# Fitting a nanobody to the pilin FimA

A site built from β-strands and oily side chains poses a double chemical problem. Its exposed backbone groups need hydrogen-bond partners, while its nonpolar surface needs a cover close-fitting enough to exclude water. The target here was FimA, a P pilus assembly protein from Yersiniaceae, and the binder was a nanobody.

Target sequence: MWGSVAGRKAFELAFNQCPAGLASIGYSFAATTQVLDAANGVVAPNATSSAGGVGIQLLRGNNLPVTFGTVYLLDNYNSSAKANYRVPMQAGLFQVGNAVTAGTANTAITFTLNYK

Starting nanobody: QVQLVESGGGSVQAGGSLRLSCAASGNTFRLAGMGWFRQAPGKEREGVAALITILGSTYYADSVKGRFTVSLDNAKNTVYLQMNSLKPEDTALYYCAAATQFRLTGDGSEPIYNYWGQGTQVTVSA

Backbone model:
């Protein structure tokens, strides 16, 4: 990414055609790079990134940081009917040093579905 | 466990069409994505098309864009690959695969395929 603009980008997890009859539907995130700030959901950019002084922050909707390894339950899961659900998410840059240098900041996050 | 069974392969002349099916059975509610791969003799297996239901996206290899369409029948737990305008270069063993995990990146998502079918042969003659 050219330039130094930091910003949060929204995206959405779509849970389509979820079956009835489960106790719960869950999901979790695992970092593939070092966790720099566990309380704020911040991970290091990968080795091919060029930006300095930043991490990548993963947030659930309403600006709640992700805790890596935690199983979150799908809100409003209705065990009585097959239905679709949406989980709003955000990702953005998070300053982790005194100075930020322009460049790319990339990571990968492993997303896992957890049932019952 | 999930089992994947492909069908719909066969022989067709160039310019023809085939529709492949992949029926999923077993504990299928854990599936968040399904894809099609192919392997021609002497070549590495390559991704052809994918449907990533958890993120609402599709992927097609450049060589098949505009000719192939992936779709899902949720009621039957079956993914289809409609192949039109077939070329001899499309000749390959076609595999269905399914994912329960994804690697999320800034460019999108990358399924981690945990289950594989046995394959169905597609042969396109000139």

Numbering runs sequentially along each chain rather than by an antibody scheme. All structures and outcomes were inferred from computer predictions, and none was measured.

At the start, binder Phe29 in the CDR1 loop lay against target Pro19 and Tyr115. Binder Ile54 in CDR2 touched target Phe111 and shared a backbone hydrogen bond with Ala14. Framework Asn74 met target Gln17, and Leu104 in CDR3 met target Ile109. This design was the first running best, and every mutation below was made in the binder.

## Thr105Ile

Thr105 in CDR3 had no lasting contact with FimA. Relative to the running best, Thr105Ile weakened the predicted association. The candidate could not be placed reliably on the target, leaving no contacts to explain the loss, and it was dropped.

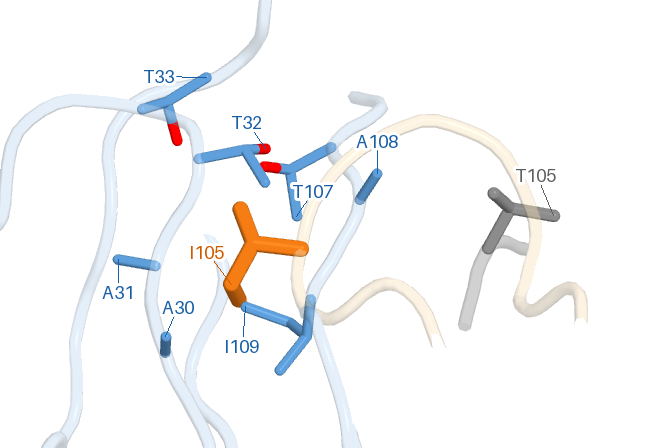
Thr105Ile overlaid on the earlier pose near target Thr107, Ala108 and Ile109, with the old side chain gray, the new one orange and target residues blue. Throughout, dashed lines are the polar contacts of just the one model drawn; the text follows the consensus of the predictions, so the two can differ.

## Phe29Leu and Gly106Asn

Binder Phe29 rested on target Pro19 and Tyr115, whereas Gly106 in CDR3 had no regular partner. Predicted binding after both mutations was essentially unchanged. Leu29 lost the ring's contacts, but Asn106 touched target Leu93 and hydrogen-bonded to the backbone of Gly103 and Ala105. Loss and gain may have cancelled, and neither mutation was kept.

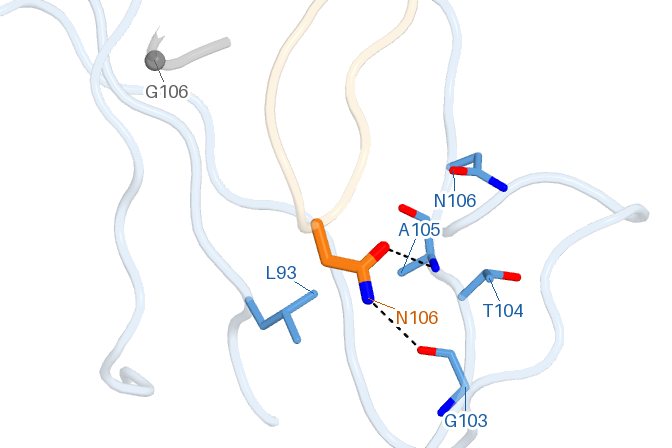
Gly106Asn near target Leu93, Gly103 and Ala105, with the old binder overlaid on the new pose.

## Leu104Phe

Leu104 supplied CDR3's contact with target Ile109. In the Leu104Phe mutant, computed binding was diminished. No dependable pose emerged, so the cause was uncertain, though a rigid ring may have fitted less well than leucine. Leu104 stayed.

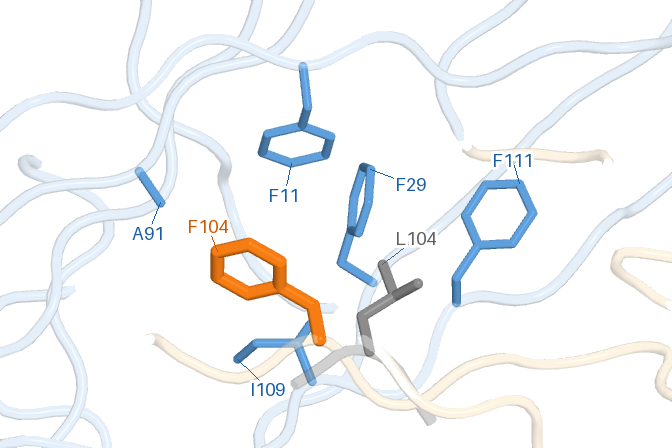
Leu104Phe among target Phe11, Phe29, Ile109 and Phe111.

## Arg30Ile, Leu31Phe and Thr105Leu

In CDR1, Arg30 only grazed target Leu113 and Leu31 had no persistent contact; nor did Thr105 in CDR3. With all three mutations, the modelled bond with the target was stronger, and this candidate became the running best.

The pose shifted. Ile30 settled against target Phe15, Cys18 and Ile25 and made a backbone hydrogen bond to Tyr115, while Phe31 merely brushed Leu113. Leu105 reached target Phe11, Ala91, Thr107 and Ile109. Binder Thr100 also paired its backbone with target Leu113, and binder Leu104 met target Phe29.

Burying nonpolar surface at both ends of the site probably helped, although no single mutation could be credited. Leucine branches farther from the backbone than isoleucine does, which might explain their different fortunes at 105, but the CDR1 mutations confounded that comparison.

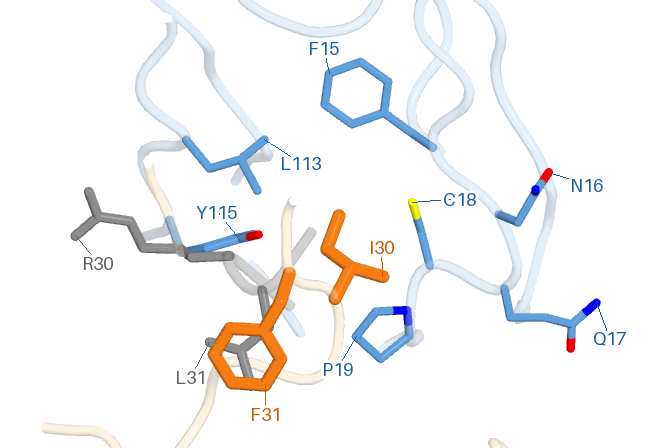
Arg30Ile and Leu31Phe near target Phe15, Cys18, Leu113 and Tyr115, with the old binder overlaid on the new pose.

## Phe102Met

Phe102 in CDR3 lay against target Phe111 and paired with its backbone. Phe102Met rendered the binder far stickier in the prediction and was carried forward.

Met102 kept both interactions, while contacts from binder Gln101 to target Thr110 and from binder Leu105 to target Thr107 disappeared. These changes did not explain so large a gain. Perhaps shedding a bulky ring let the two backbones sit together more comfortably.

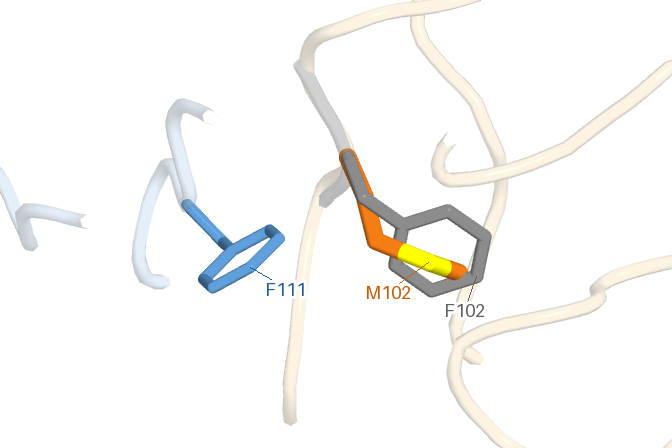
Phe102Met beside target Phe111.

## Ile30Thr

In the running best, Ile30 now touched target Cys18, Pro19 and Tyr115, with a backbone hydrogen bond to the last. Introducing Ile30Thr produced a predicted loss in binding. Thr30 retained that bond and added one to the backbone of target Asn16, but gave up the nonpolar contacts. A new hydrogen bond only replaces one made with water, so it probably could not repay the lost burial. Ile30 stayed.

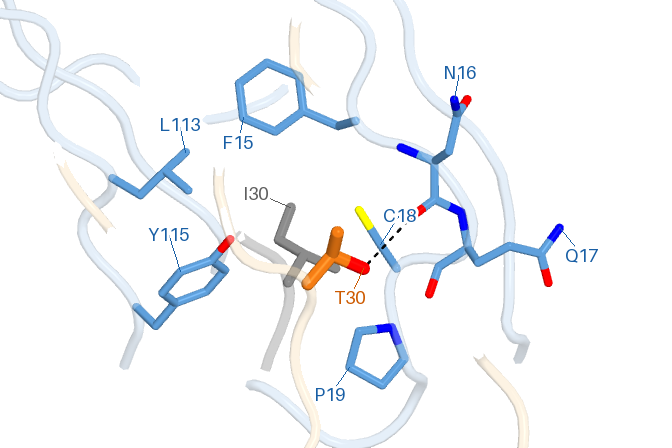
Ile30Thr near target Asn16, Cys18, Pro19 and Tyr115.

## Thr28Val

Thr28 in CDR1 made no consistent contact with FimA. Thr28Val did not appreciably alter the predicted association. Val28 did reach target Tyr115, but this contact at the rim presumably buried too little to matter. The mutation was not adopted.

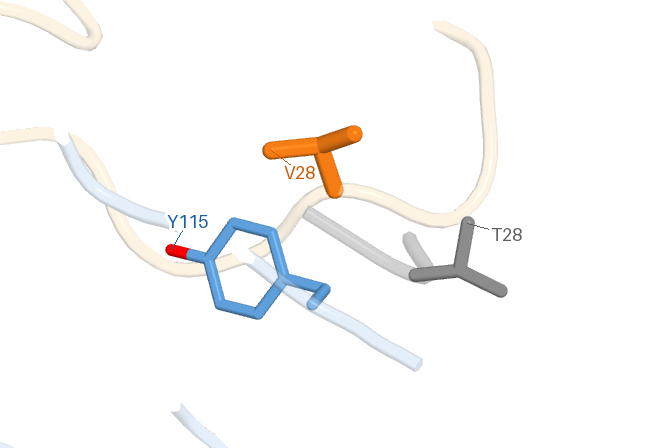
Thr28Val beside target Tyr115, with the old binder overlaid on the new pose.

## Ile30Lys and Leu104Tyr

Ile30 covered target Cys18, Pro19 and Tyr115. Leu104 lay against target Phe29 and Phe111 and paired its backbone with Ile109. Computed binding after these mutations was sharply reduced, and the candidate was discarded.

Its position on the target was unresolved. A charge at 30 and a large ring at 104 could each have disrupted a nonpolar contact, in keeping with the earlier Ile30Thr and Leu104Phe candidates.

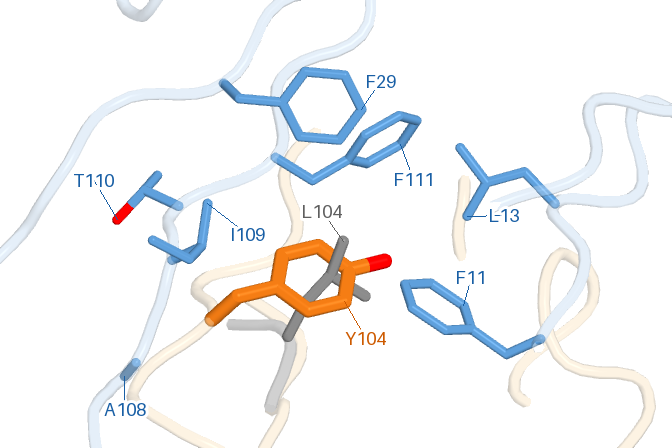
Leu104Tyr overlaid on the earlier pose near target Phe29, Ile109 and Phe111.

## Ile54Phe, Leu104Ile and Leu105Pro

Ile54 nestled against target Leu13, Phe15 and Phe111 while bonding to the Ala14 backbone. Leu104 met target Phe29, Phe111 and Ile109, and Leu105 met Phe11, Ala91 and Ile109. In the triple mutant, predicted binding was greatly diminished.

No trustworthy pose remained. Phenylalanine adds bulk, isoleucine moves the branch point, and proline restricts the backbone and removes its amide hydrogen. Any of these could have spoiled the fit, and none was kept.

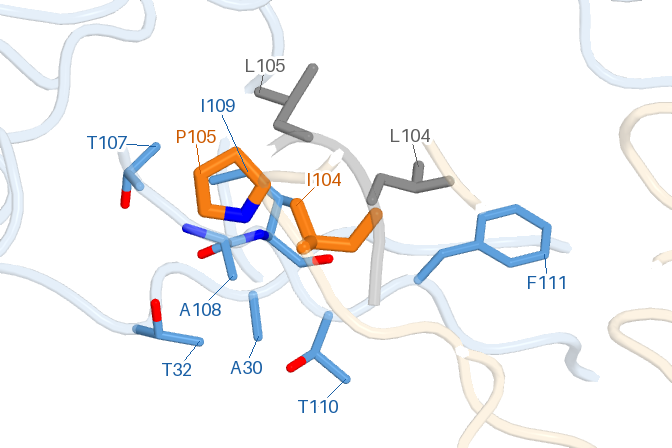
Leu104Ile and Leu105Pro overlaid on the earlier pose near target Thr107 through Phe111.

## Gln101Arg and Leu105Thr

Gln101 in CDR3 touched and hydrogen-bonded to target Thr112, while Leu105 covered Phe11, Ala91 and Ile109. In this variant, the modelled bond was weaker than in the running best, which stood.

Arg101 still touched Thr112 but without the hydrogen bond. Thr105 reached only target Ala108, and binder Gly106 lost its backbone pairing with target Thr107. Both the missing bonds and the uncovered nonpolar patch were plausible costs.

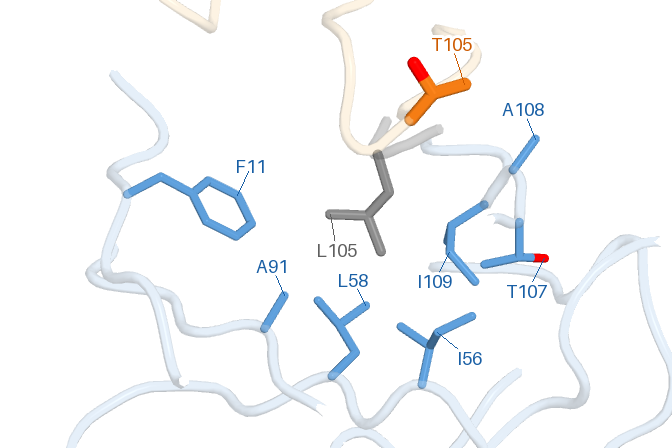
Leu105Thr near target Phe11, Ala91, Ala108 and Ile109.

## Leu55Ile and Gln101Trp

Leu55 in CDR2 skimmed target Phe11, Glu12 and Leu13, and Gln101 hydrogen-bonded to Thr112. Together, these mutations made the binder far less sticky in the model, and both were dropped. No convincing placement emerged. Tryptophan may have been too large beside Thr112, although an effect of Leu55Ile could not be excluded.

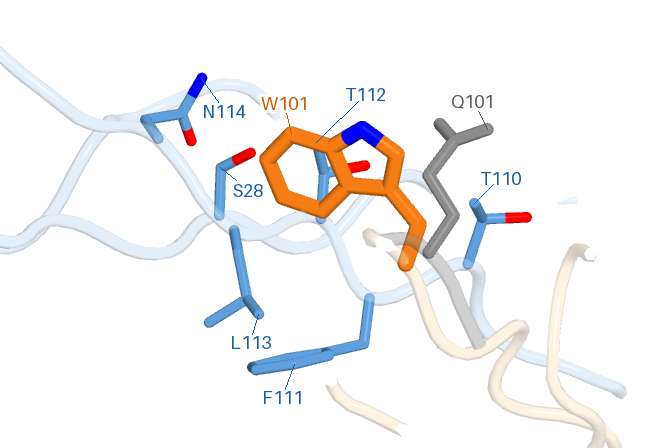
Gln101Trp overlaid on the earlier pose near target Thr110, Thr112 and Asn114.

## Tyr59Leu and Met102Thr

Tyr59 in CDR2 had no sustained contact with FimA, while Met102 touched target Phe111 and paired with its backbone. Introduced into the running best, these mutations produced a predicted gain in binding, and both were carried forward.

Leu59 remained uninvolved, and Thr102 preserved both interactions with Phe111. Binder Ala32 now reached target Phe111 and Leu113, and binder Leu55 settled against Phe11. Meanwhile, binder Ile30 lost its side-chain contact with target Tyr115, and Gly106 its pairing with target Thr107. Threonine is compact and favors β-strands, so it may have allowed a closer fit, but an indirect contribution from Leu59 remained possible.

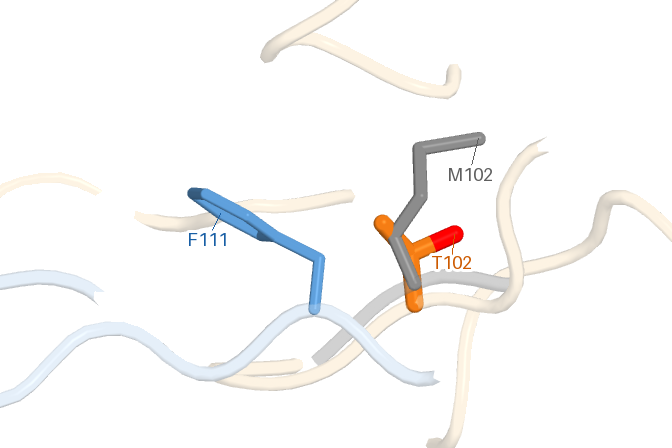
Met102Thr beside target Phe111.

## Thr53Arg

Thr53 in CDR2 made only glancing contact with target Ala14. Thr53Arg greatly weakened the predicted association and was rejected. Without a credible pose, the reason was a matter of inference: a long, charged side chain may have disturbed the neighboring backbone bond between binder Ile54 and target Ala14.

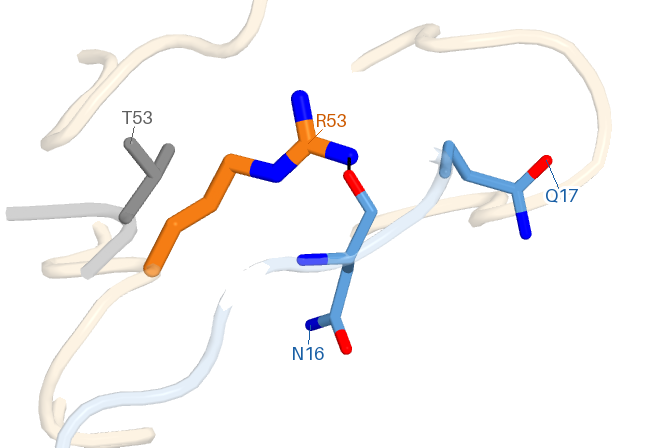
Thr53Arg near target Asn16 and Gln17.

## Ala32Met, Ile54Val and Arg103His

Ala32 in CDR1 touched target Phe111 and Leu113, and Ile54 lay against Leu13, Phe15 and Phe111. Arg103 in CDR3 touched target Ala108 and hydrogen-bonded to Thr110. Expected binding after the three mutations was much reduced, and the running best stood.

Met32 kept alanine's partners, but Val54 no longer reached Phe15, and His103 lacked the Thr110 bond. Binder Ile30 also lost target Phe15, Cys18 and its bond to Tyr115. New contacts from binder Phe29 to target Pro19 and from Leu104 to target Leu13 evidently did not compensate. The larger Met32 might have displaced CDR1, but the mutations were not tested separately.

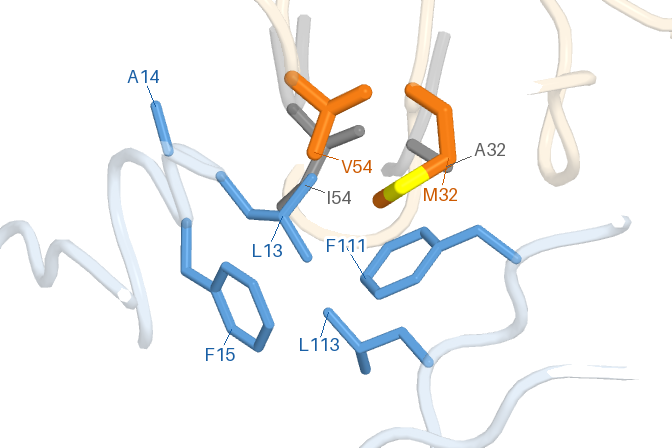
Ile54Val and Ala32Met near target Leu13, Phe15, Phe111 and Leu113.

## Gln101Ser and Leu105Thr

Gln101 still hydrogen-bonded to target Thr112, and Leu105 still covered Phe11, Ala91 and Ile109. In this mutant, computed binding was diminished, so it was set aside.

Ser101 preserved the Thr112 interactions, while Thr105 again reached only Ala108. Binder Ile30 gained contact with target Leu113 and Tyr115, but binder Ala32, Arg103 and Leu104 lost their links to target Leu113, Thr110 and Phe29, respectively. Because Leu105Thr had now accompanied a decline with and without the Thr112 bond, the loss of leucine was the likelier cause.

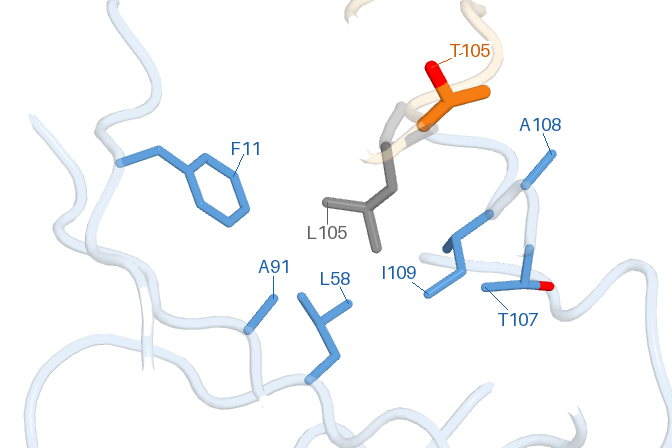
Leu105Thr near target Phe11, Leu58, Ala91, Ala108 and Ile109.

## Phe31Tyr and Thr100Val

Phe31 lightly touched target Leu113, and Thr100 in CDR3 paired with that residue's backbone. In this variant, the predicted bond was weaker than in the running best, and neither mutation was retained.

Tyr31 brushed Leu113 and Tyr115, and Val100 kept the pairing. Binder Phe29 gained target Leu22, while Ala32 lost Leu113. These modest rearrangements offered no clear explanation.

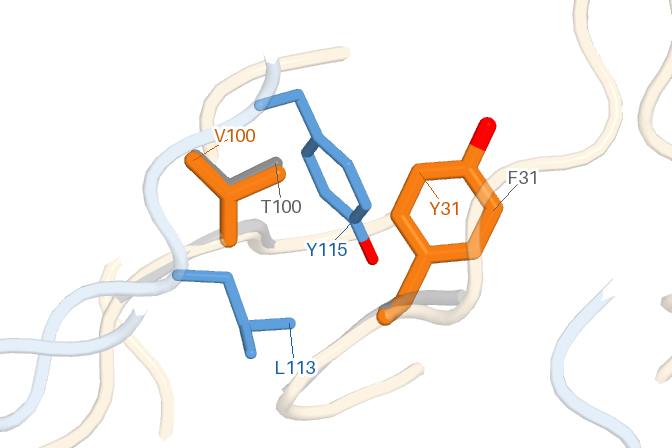
Thr100Val and Phe31Tyr near target Leu113 and Tyr115.

## What the target asked of a binder

The overall best came from the Tyr59Leu and Met102Thr candidate. It differed from the start by Arg30Ile, Leu31Phe, Tyr59Leu, Phe102Thr and Thr105Leu, and was predicted to bind far better, with a confidently modelled interface.

Final nanobody: QVQLVESGGGSVQAGGSLRLSCAASGNTFIFAGMGWFRQAPGKEREGVAALITILGSTLYADSVKGRFTVSLDNAKNTVYLQMNSLKPEDTALYYCAAATQTRLLGDGSEPIYNYWGQGTQVTVSA

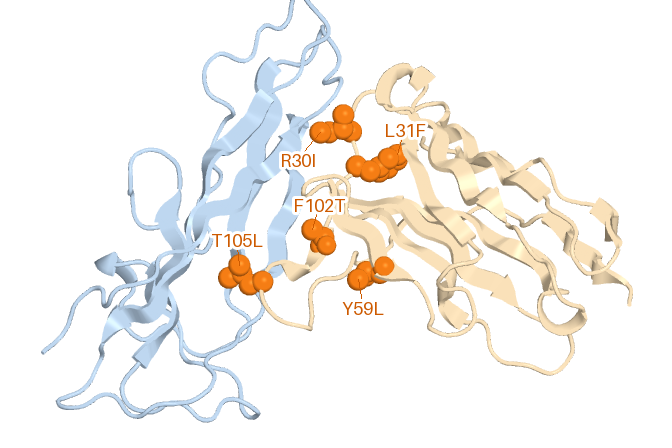
The final complex, with the target pale blue, the binder pale orange and side chains differing from the start as orange spheres.

The predictions favored a CDR3 that ran alongside a target strand, with binder positions 100, 102 and 104 pairing their backbones with target Leu113, Phe111 and Ile109. At 102, methionine or compact threonine served better than phenylalanine. Between these positions, polar Gln101 and Arg103 hydrogen-bonded to target Thr112 and Thr110.

Around this strand, the models favored aliphatic side chains of the right shape. These were Ile30 against target Phe15 and Cys18, Ile54 against Leu13, Phe15 and Phe111, Leu104 against Phe29 and Phe111, and Leu105 against Phe11, Ala91 and Ile109. Small Ala32 and Leu55 completed the cover.

The predictions argued against polar residues at 30, rings at 104 and arginine at 53. Less certainly, since the mutations came in groups, they also disfavored threonine or proline at 105, resizing Ile54, and bulky replacements at 32 or 101.